# Fitting a minibinder to a Mut7-C RNase domain

How do you cover a protein surface where positively charged arginines lie among tryptophan, leucine and methionine? Charged groups need water or a polar partner, while oily groups favor burial, and a binder has to accommodate both within a small area. This is the problem posed by our target, a Mut7-C RNase domain-containing protein from Gammaproteobacteria.

Here is the target: MIRPAFLADAMLGRLCRWLRVLNLDTAYYPHLPDPQLVHLADREQRCLLTRDKALITGLQPDCSLLVLHDKPLDQLSQVVDHWSLSLPGQLFRRCLLCNHPLEPATPAQITNLAPSDSRNMIQDCWYCACCSRLYWPGSHTRRMTRQLSQVFPSLCNES

And here is our starting binder, with 64 residues: SEEERLFLDLAGYIEMLQQHKEDNEMMFDPDEEDEEIEKDYQQLKRMYNKTLKRTKEVIKRNNQ

Folding the sequences together gives this model.
């Protein structure tokens, strides 16, 4: 199967963001009613991720997964296993807020957005052109990477 | 100018502090603590305060 694109149900916001950490194209529209959500997923050829079995049986999305776990990293493991997804060599290449692919930050973007005396802390920056937001490695990306390595041991090769 | 750079630096720290808070709230359970997260937040806060003090000094000197 070609790598699927996803649409996460409103209850799965954290799962959505973890999928984006793995560079997986994951849409999130928490305010859409279920019929419109299923229609959008089918139109955009996205696999709908939901905990609501009645949604799947009643509205019959073309591609879906009933997410069975409560904890976001267990949910993530289920998604990865279900589609036998390859884990990326590099994390953090999609915007956590809007799903847009990140680009390496230009020197001008860094100069305009990052404080002058913080440069020792923010090397290898990435940028979301949609949100105008700088992404840099820091304590929370290290924490995310540690948690992912506990679930997917092959990811720790980057560190 | 020095004033313009300092204001951009302040805006940058405010954004970094807000992103630090928002990203951790988005991704992690609030009951889970992480020492490195807290140290990083306090360091960003100290750097913001240092820049703010410098900004106030420059404004006072320019208004003499």
């Amino acid at each position: 199967m070609i790598r699927p694109a996803f649409l996460a149900d409103a209850m799965l916001g954290r799962l959505c963001r973890w999928l984006r950490v793995l560079n997986l194209d994951t849409a999130y529209y928490p305010h859409l009613p279920d019929p419109q959500l299923v229609h959008l997923a089918d139109r955009e050829q996205r696999c709908l991720l939901t905990r609501d079995k009645a949604l799947i049986t009643g509205l019959q999305p073309d591609c879906s997964l009933l997410v069975l776990h409560d904890k976001p990293l267990d949910q993530l493991s289920q998604v990865v296993d279900h589609w036998s997804l390859s884990l990326p060599g590099q994390l953090f290449r999609r915007c956590l807020l809007c799903n847009h692919p990140l680009e390496p930050a230009t020197p001008a973007q860094i100069t305009n957005l990052a404080p002058s005396d913080s440069r020792n802390m923010i090397q290898d920056c990435w940028y979301c052109a949609c949100c105008s937001r700088l992404y840099w490695p820091g304590s929370h990306t290290r924490r995310m990477t540690r948690q992912l390595s506990q679930v997917f041991p092959s990811l720790c090769n980057e560190s | 100018s020095e004033e313009e750079r300092l204001f951009l630096d302040l805006a940058g720290y405010i954004e970094m502090l807000q992103q630090h808070k928002e990203d951790n709230e988005m991704m992690f359970d609030p009951d889970e603590e992480d020492e490195e997260i807290e140290k990083d937040y306090q360091q960003l806060k100290r750097m913001y305060n240092k820049t703010l003090k410098r900004t106030k000094e420059v404004i006072k000197r320019n208004n003499q």

All the structures and binding effects we discuss come from prediction, and none from experiment. The binder presents two helices joined by a loop. Each candidate makes one or more swaps in the best binder so far, which we call the template, and is compared with it.

## E36D

We begin with E36D, and predicted binding is unchanged. In the binder's second helix, E36 rests against target S139 and forms salt bridges with R142 and R146. The shorter aspartate keeps the charge but only grazes S139. Those particular bridges seem dispensable, although a new hydrogen bond from binder D40 to the S139 backbone may compensate. We keep the template.

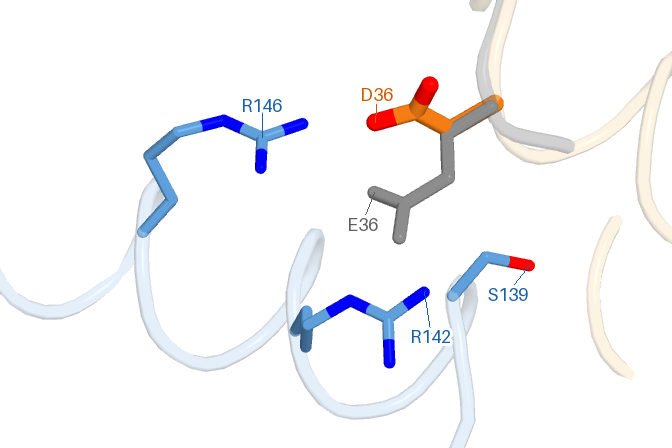
E36D near target S139, R142 and R146, with the old side chain in gray, the new one in orange and target residues in blue. The close-ups each come from a single predicted structure, whose polar contacts are dashed; a bond that most other predictions lack is treated as absent in the text.

## E32W/D34Y

With E32W/D34Y, predicted affinity is far lower. These acids in the binder's loop pair with target R143, and D34 also with R146. Once they become aromatic, the binder cannot be placed reliably, so we have no new contacts to read. Lost charge and added bulk are both plausible causes.

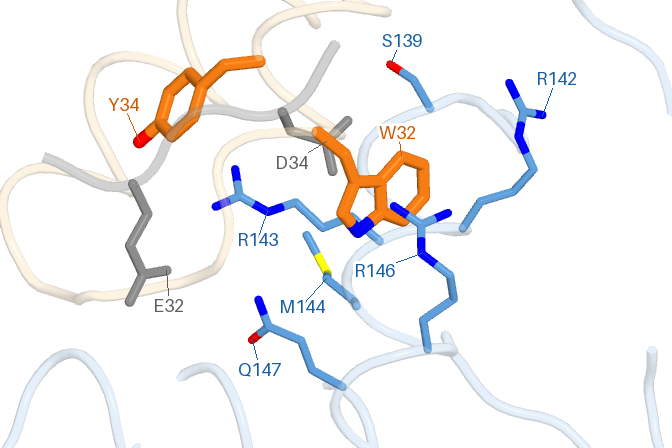
E32W/D34Y laid onto the earlier design's pose, near target R142, R143 and R146.

## Q19L/F28W

Q19L/F28W is expected to be a weaker binder. Q19, in the first helix, hydrogen-bonds to target R133 and the L134 backbone; leucine cannot, and lies against Y135 and W136. In the loop, F28 nestles among target W18, R143, M144 and Q147, whereas tryptophan finds no lasting partner. The larger ring may fit poorly, but we cannot separate the swaps.

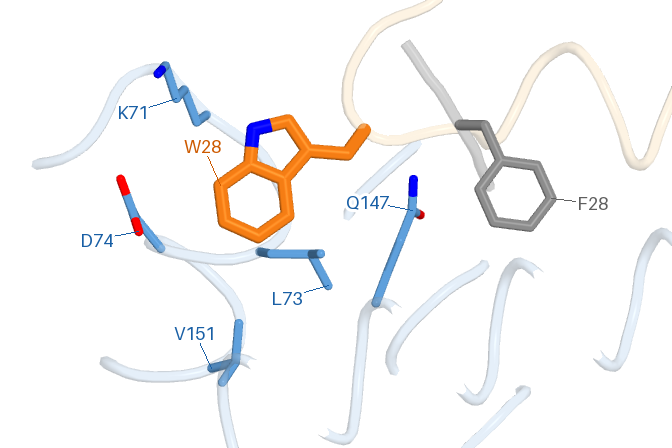
F28W, with the old binder laid onto the new pose, and target K71, L73, D74, Q147 and V151.

## M26F

M26F leaves predicted binding about where it was. Near the end of the first helix, methionine touches target R17, L96 and L97. The more rigid phenylalanine stays against R17 but leaves the leucines. Elsewhere, salt bridges to target R143 disappear while others form with R14 and R133, so gains and losses may cancel. The template stays.

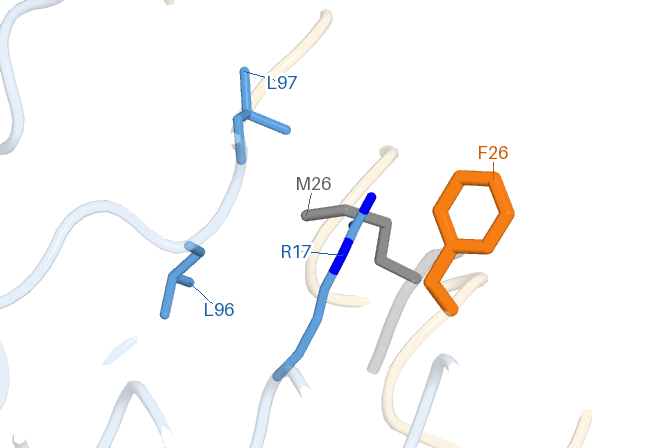
M26F beside target R17, L96 and L97.

## D9R

The modelled interaction gets weaker with D9R. From the first helix, D9 hydrogen-bonds to both the side chain and backbone of target S116, a job well suited to a short carboxylate. Arginine lies against target N112 and P115 without making those bonds, and binder R5 loses its bond to the T111 backbone. The swap seems to unsettle a small polar network.

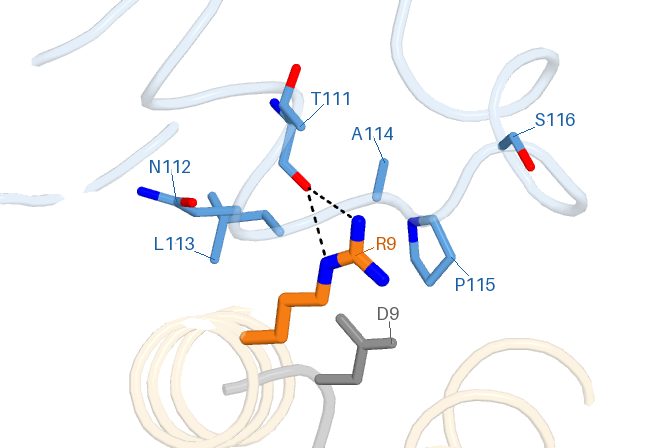
D9R beside target N112, P115 and S116.

## R5E/M27F

R5E/M27F is predicted to impair binding. Binder R5 hydrogen-bonds to target S116 and the T111 backbone, while glutamate merely brushes S116 and R119. At the other end of the helix, phenylalanine keeps M27's contacts with target R17, W18 and M144 and adds V21 and L96. The contacts cast suspicion on R5E, though this pair cannot establish that.

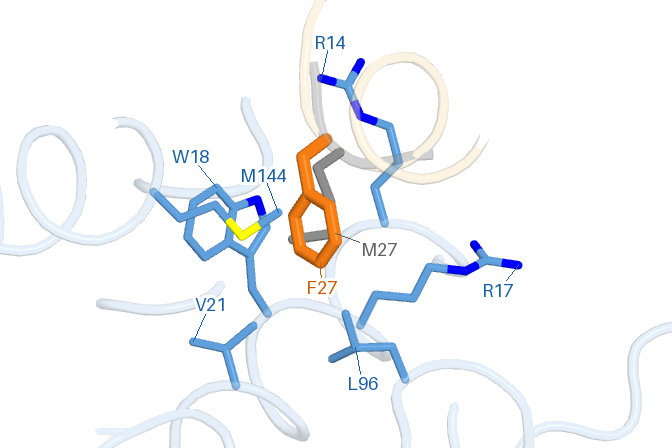
M27F among target R17, W18, V21, L96 and M144.

## D23Y

D23Y is expected to be a stronger binder. This position in the first helix gives up a salt bridge with target R133, and the tyrosine settles against L96, H140 and M144. Meanwhile, binder E15 and E22 pair with R133, and binder H20 comes against H140. The likely benefit is that the ring covers a largely nonpolar patch while other acids satisfy the arginine. This becomes our template.

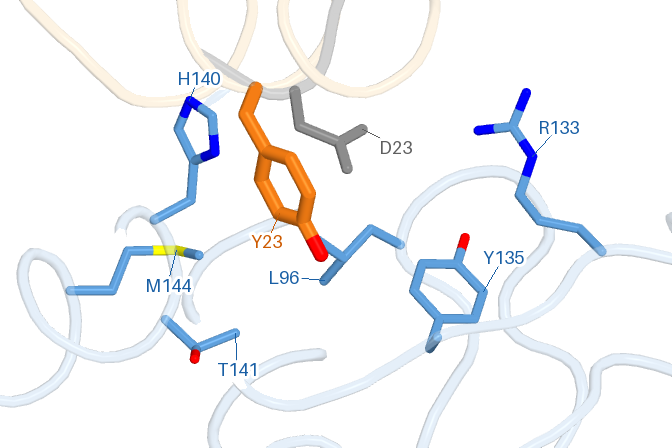
D23Y with target L96, R133, H140 and M144.

## D9T

For D9T, predicted binding is sharply reduced. Threonine still touches target P115 and hydrogen-bonds to the S116 side chain, but the backbone bond is gone. Binder R5 also loses its bonds to T111 and S116. As with arginine, removing the carboxylate appears to disturb the neighboring bonds, and a small polar substitute is not enough.

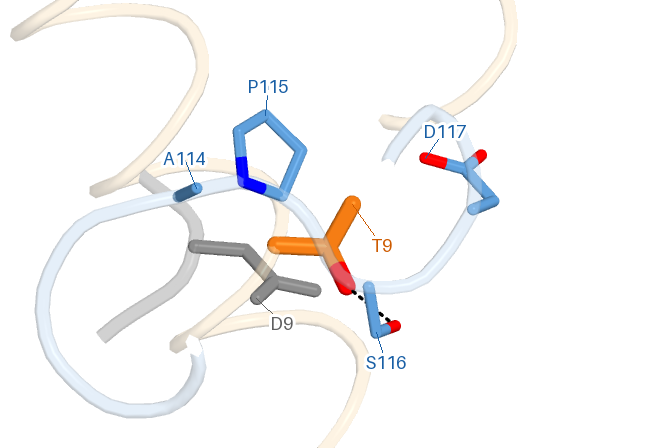
D9T beside target P115 and S116.

## Q19L/F28M

Q19L/F28M makes no clear difference to predicted affinity. Leucine again gives up the bond to the target L134 backbone and touches Y135 and W136. Methionine keeps only R143 from F28's contacts with target H140, R143, M144 and Q147. Binder E25 and M26 gain backbone bonds to target R14, which may offset the losses. The pair is tolerated, but we do not carry it forward.

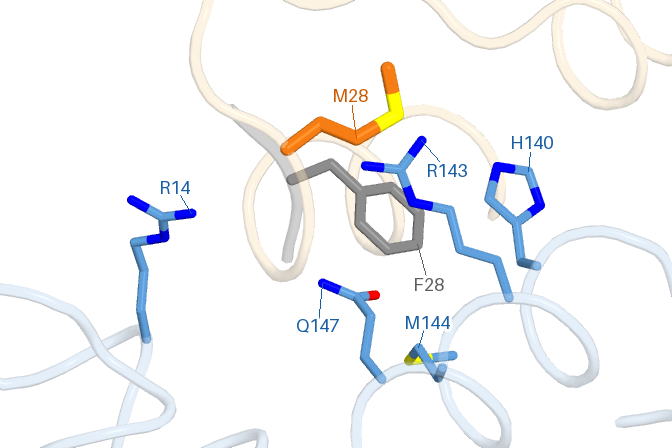
F28M near target H140, R143, M144 and Q147.

## N24M/M27F

With N24M/M27F, predicted binding is improved. N24, in the first helix, loses its hydrogen bond to target H140, and methionine only skims R14. Phenylalanine again extends position 27's reach to target V21 and L96, while binder D29 and the E25 backbone engage R14. Fuller coverage of the hydrophobic patch is an attractive explanation, but neither swap is tested alone. Both join D23Y in the template.

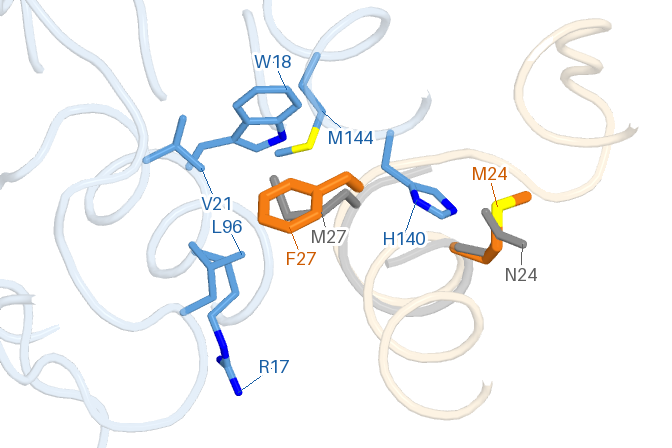
N24M/M27F with target R17, W18, V21, L96, H140 and M144.

## E15G/F28R

The modelled interaction gets much weaker with E15G/F28R. Binder E15 loses its salt bridge to target R133, F28 loses its seat among H140, R143, M144 and Q147, and neither replacement keeps a stable contact. Glycine tends to destabilize helices, and the new arginine brings positive charge toward target R143. Either could contribute.

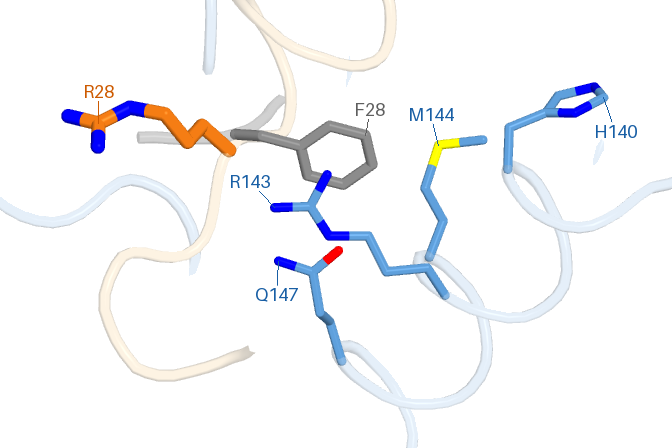
F28R near target H140, R143, M144 and Q147.

## E33M

Predicted affinity is lower for E33M. This loop position makes only glancing contact with target R143, before and after. Farther away, binder H20 and F28 lose hold of target H140, but the local contacts do not explain why.

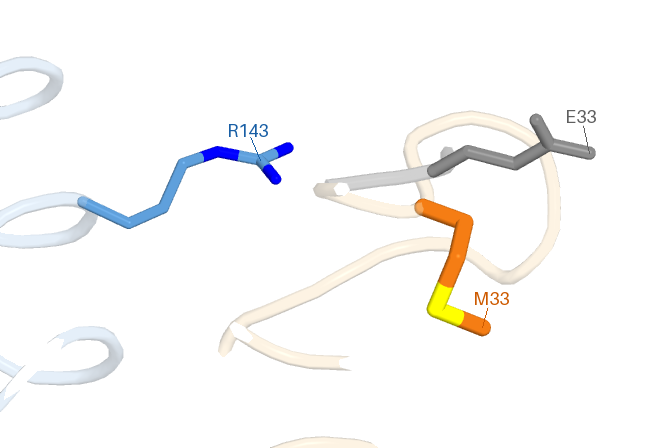
E33M near target R143.

## E33Y

With E33Y, predicted binding is essentially unchanged. Even the faint contact with target R143 goes, and the rest of the interface holds. Tyrosine removes the charge just as methionine does, so charge loss alone cannot account for the previous result. We keep E33.

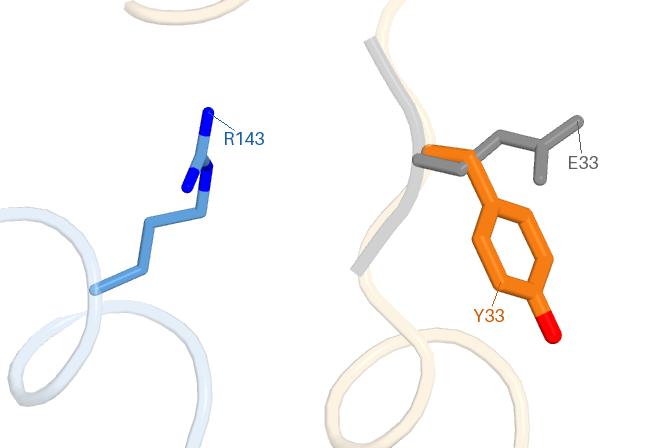
E33Y near target R143.

## E36H

E36H is predicted to impair binding. Histidine gives up the salt bridge to target R142 and hardly reaches S139, and binder H20 and F28 separate from H140. Recall that aspartate also loses its bridges here, yet is tolerated on the starting design. Negative charge near these arginines may matter more than a specific pairing.

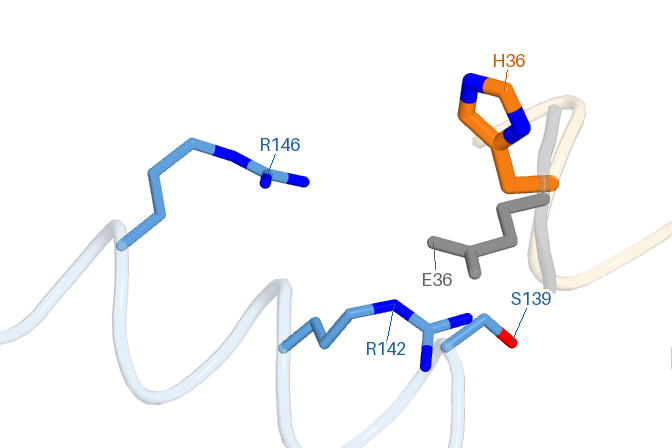
E36H near target S139, R142 and R146.

## E25Q/F27H

E25Q/F27H is expected to be a much weaker binder. At the end of the first helix, glutamine preserves position 25's backbone bond to target R14 but removes a charge. Histidine leaves F27's partners R17, V21 and L96, lying instead against target W18, R143, M144 and Q147. A smaller, polar ring probably suits the hydrophobic patch poorly, though E25Q may share the cost.

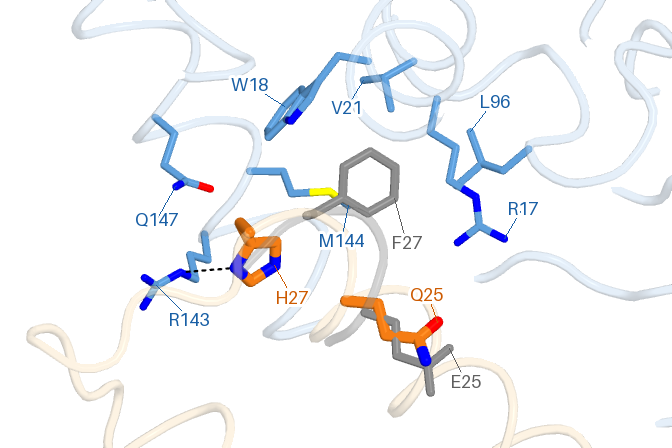
F27H and E25Q with target R17, W18, V21, L96, R143, M144 and Q147.

## E33H

For E33H, the modelled interaction stays about as strong. Like glutamate, histidine just brushes target R143. This fits a position on the edge of the interface, and the template is retained.

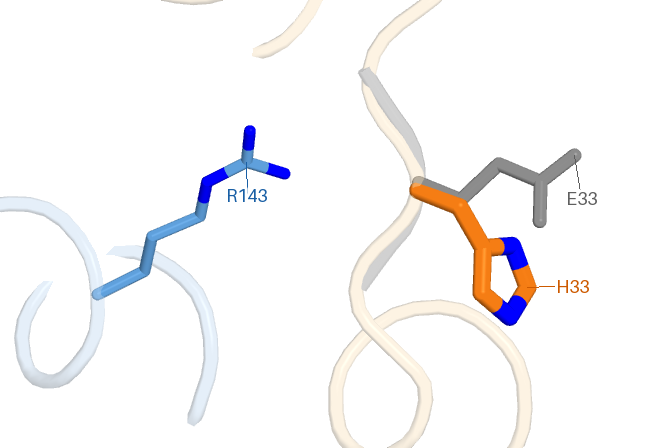
E33H near target R143.

## R5S/D34E

Predicted binding is reduced with R5S/D34E. Serine loses R5's hydrogen bonds to target T111 and S116, presumably for lack of reach. In the loop, glutamate keeps the salt bridge to target R146 and adds one to R143, while binder H20 and F28 release H140. Both candidates that remove R5 fare worse, although each carries another swap.

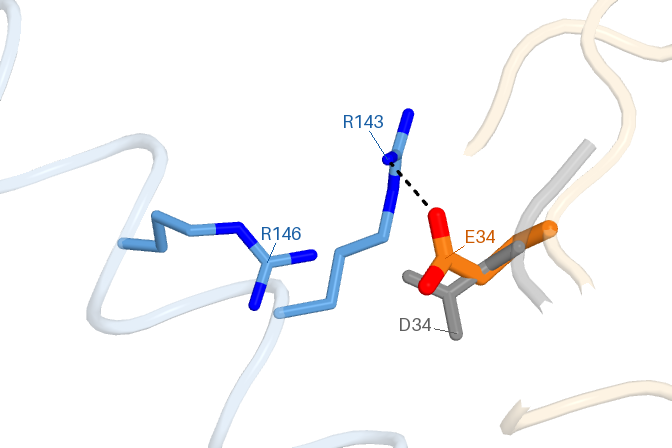
D34E beside target R143 and R146.

## E25N/D34N

E25N/D34N has lower predicted affinity. Position 25 keeps its backbone bond to target R14, while position 34 exchanges a salt bridge with R146 for a hydrogen bond to R143. Binder H20 and F28 again lose target H140. Replacing acids with neutral amides plausibly weakens attraction to this arginine-rich surface, but we cannot divide the effect between them.

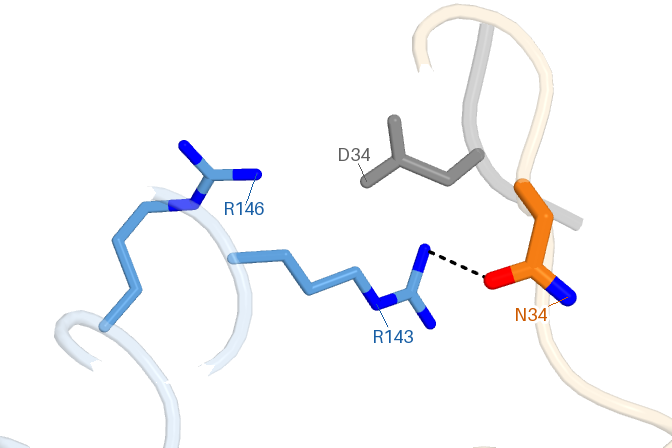
D34N beside target R143 and R146.

## E15Y

With E15Y, the modelled interaction gets weaker. Tyrosine lies against target L113, L134 and W136 and hydrogen-bonds to the L134 backbone. However, the salt bridge to R133 is gone, as is binder R5's bond to target T111. The new contacts apparently fail to repay those losses, so E15 stays.

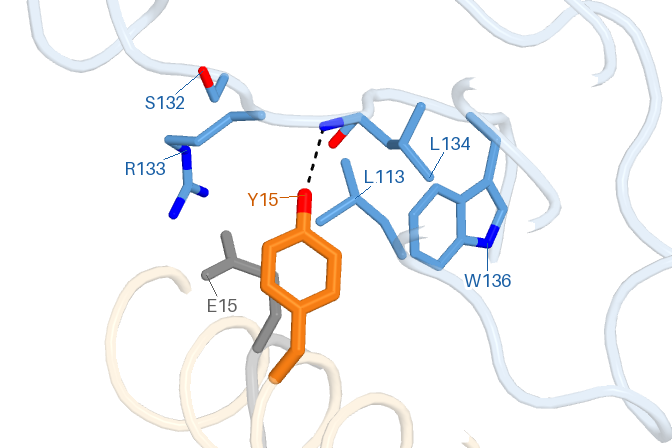
E15Y with target L113, R133, L134 and W136.

## D23Y/N24M/M27F

The best design overall carries D23Y/N24M/M27F. Its interface is modelled with confidence, and it is predicted to bind much more strongly than the start.

Here is its sequence: SEEERLFLDLAGYIEMLQQHKEYMEMFFDPDEEDEEIEKDYQQLKRMYNKTLKRTKEVIKRNNQ

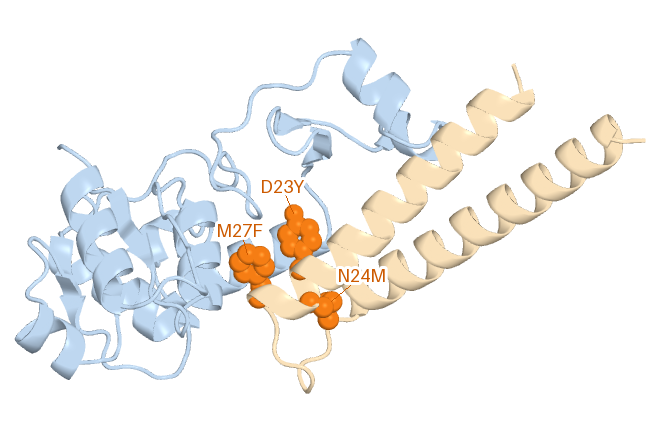
The whole final complex, with the target in pale blue, the binder in pale orange and side chains that differ from the start as orange spheres.

## What this target wants from a binder

The predictions favor an aromatic center with polar contacts around it. Binder Y23 covers target L96, H140, T141 and M144, and is the only improvement tied to a single swap. F27, favored together with M24, covers target R17, W18, V21, L96 and M144. F28 lies against target H140, R143, M144 and Q147. Candidates with histidine at 27, or tryptophan or arginine at 28, fare poorly, always alongside another swap.

Along the first helix, the predictions favor aspartate at 9 and, less certainly, arginine at 5, together holding the target around T111 and S116. Binder M16 supplies a hydrophobic contact with target P115 and W136. Binder H20 bonds to target H140, a contact missing from many of the candidates predicted to be weaker.

Around this center, the predictions favor acids facing the target's arginines: binder E15 and E22 at R133, D29 at R14, and E32, D34 and E36 at R142, R143 and R146. Individual bridges can be expendable, and position 33 accepts some neutral replacements. What to avoid, on these predictions, is removing several acids at once, replacing D9, or trading a salt bridge for a ring, as at 15, simply because the ring touches more of the target.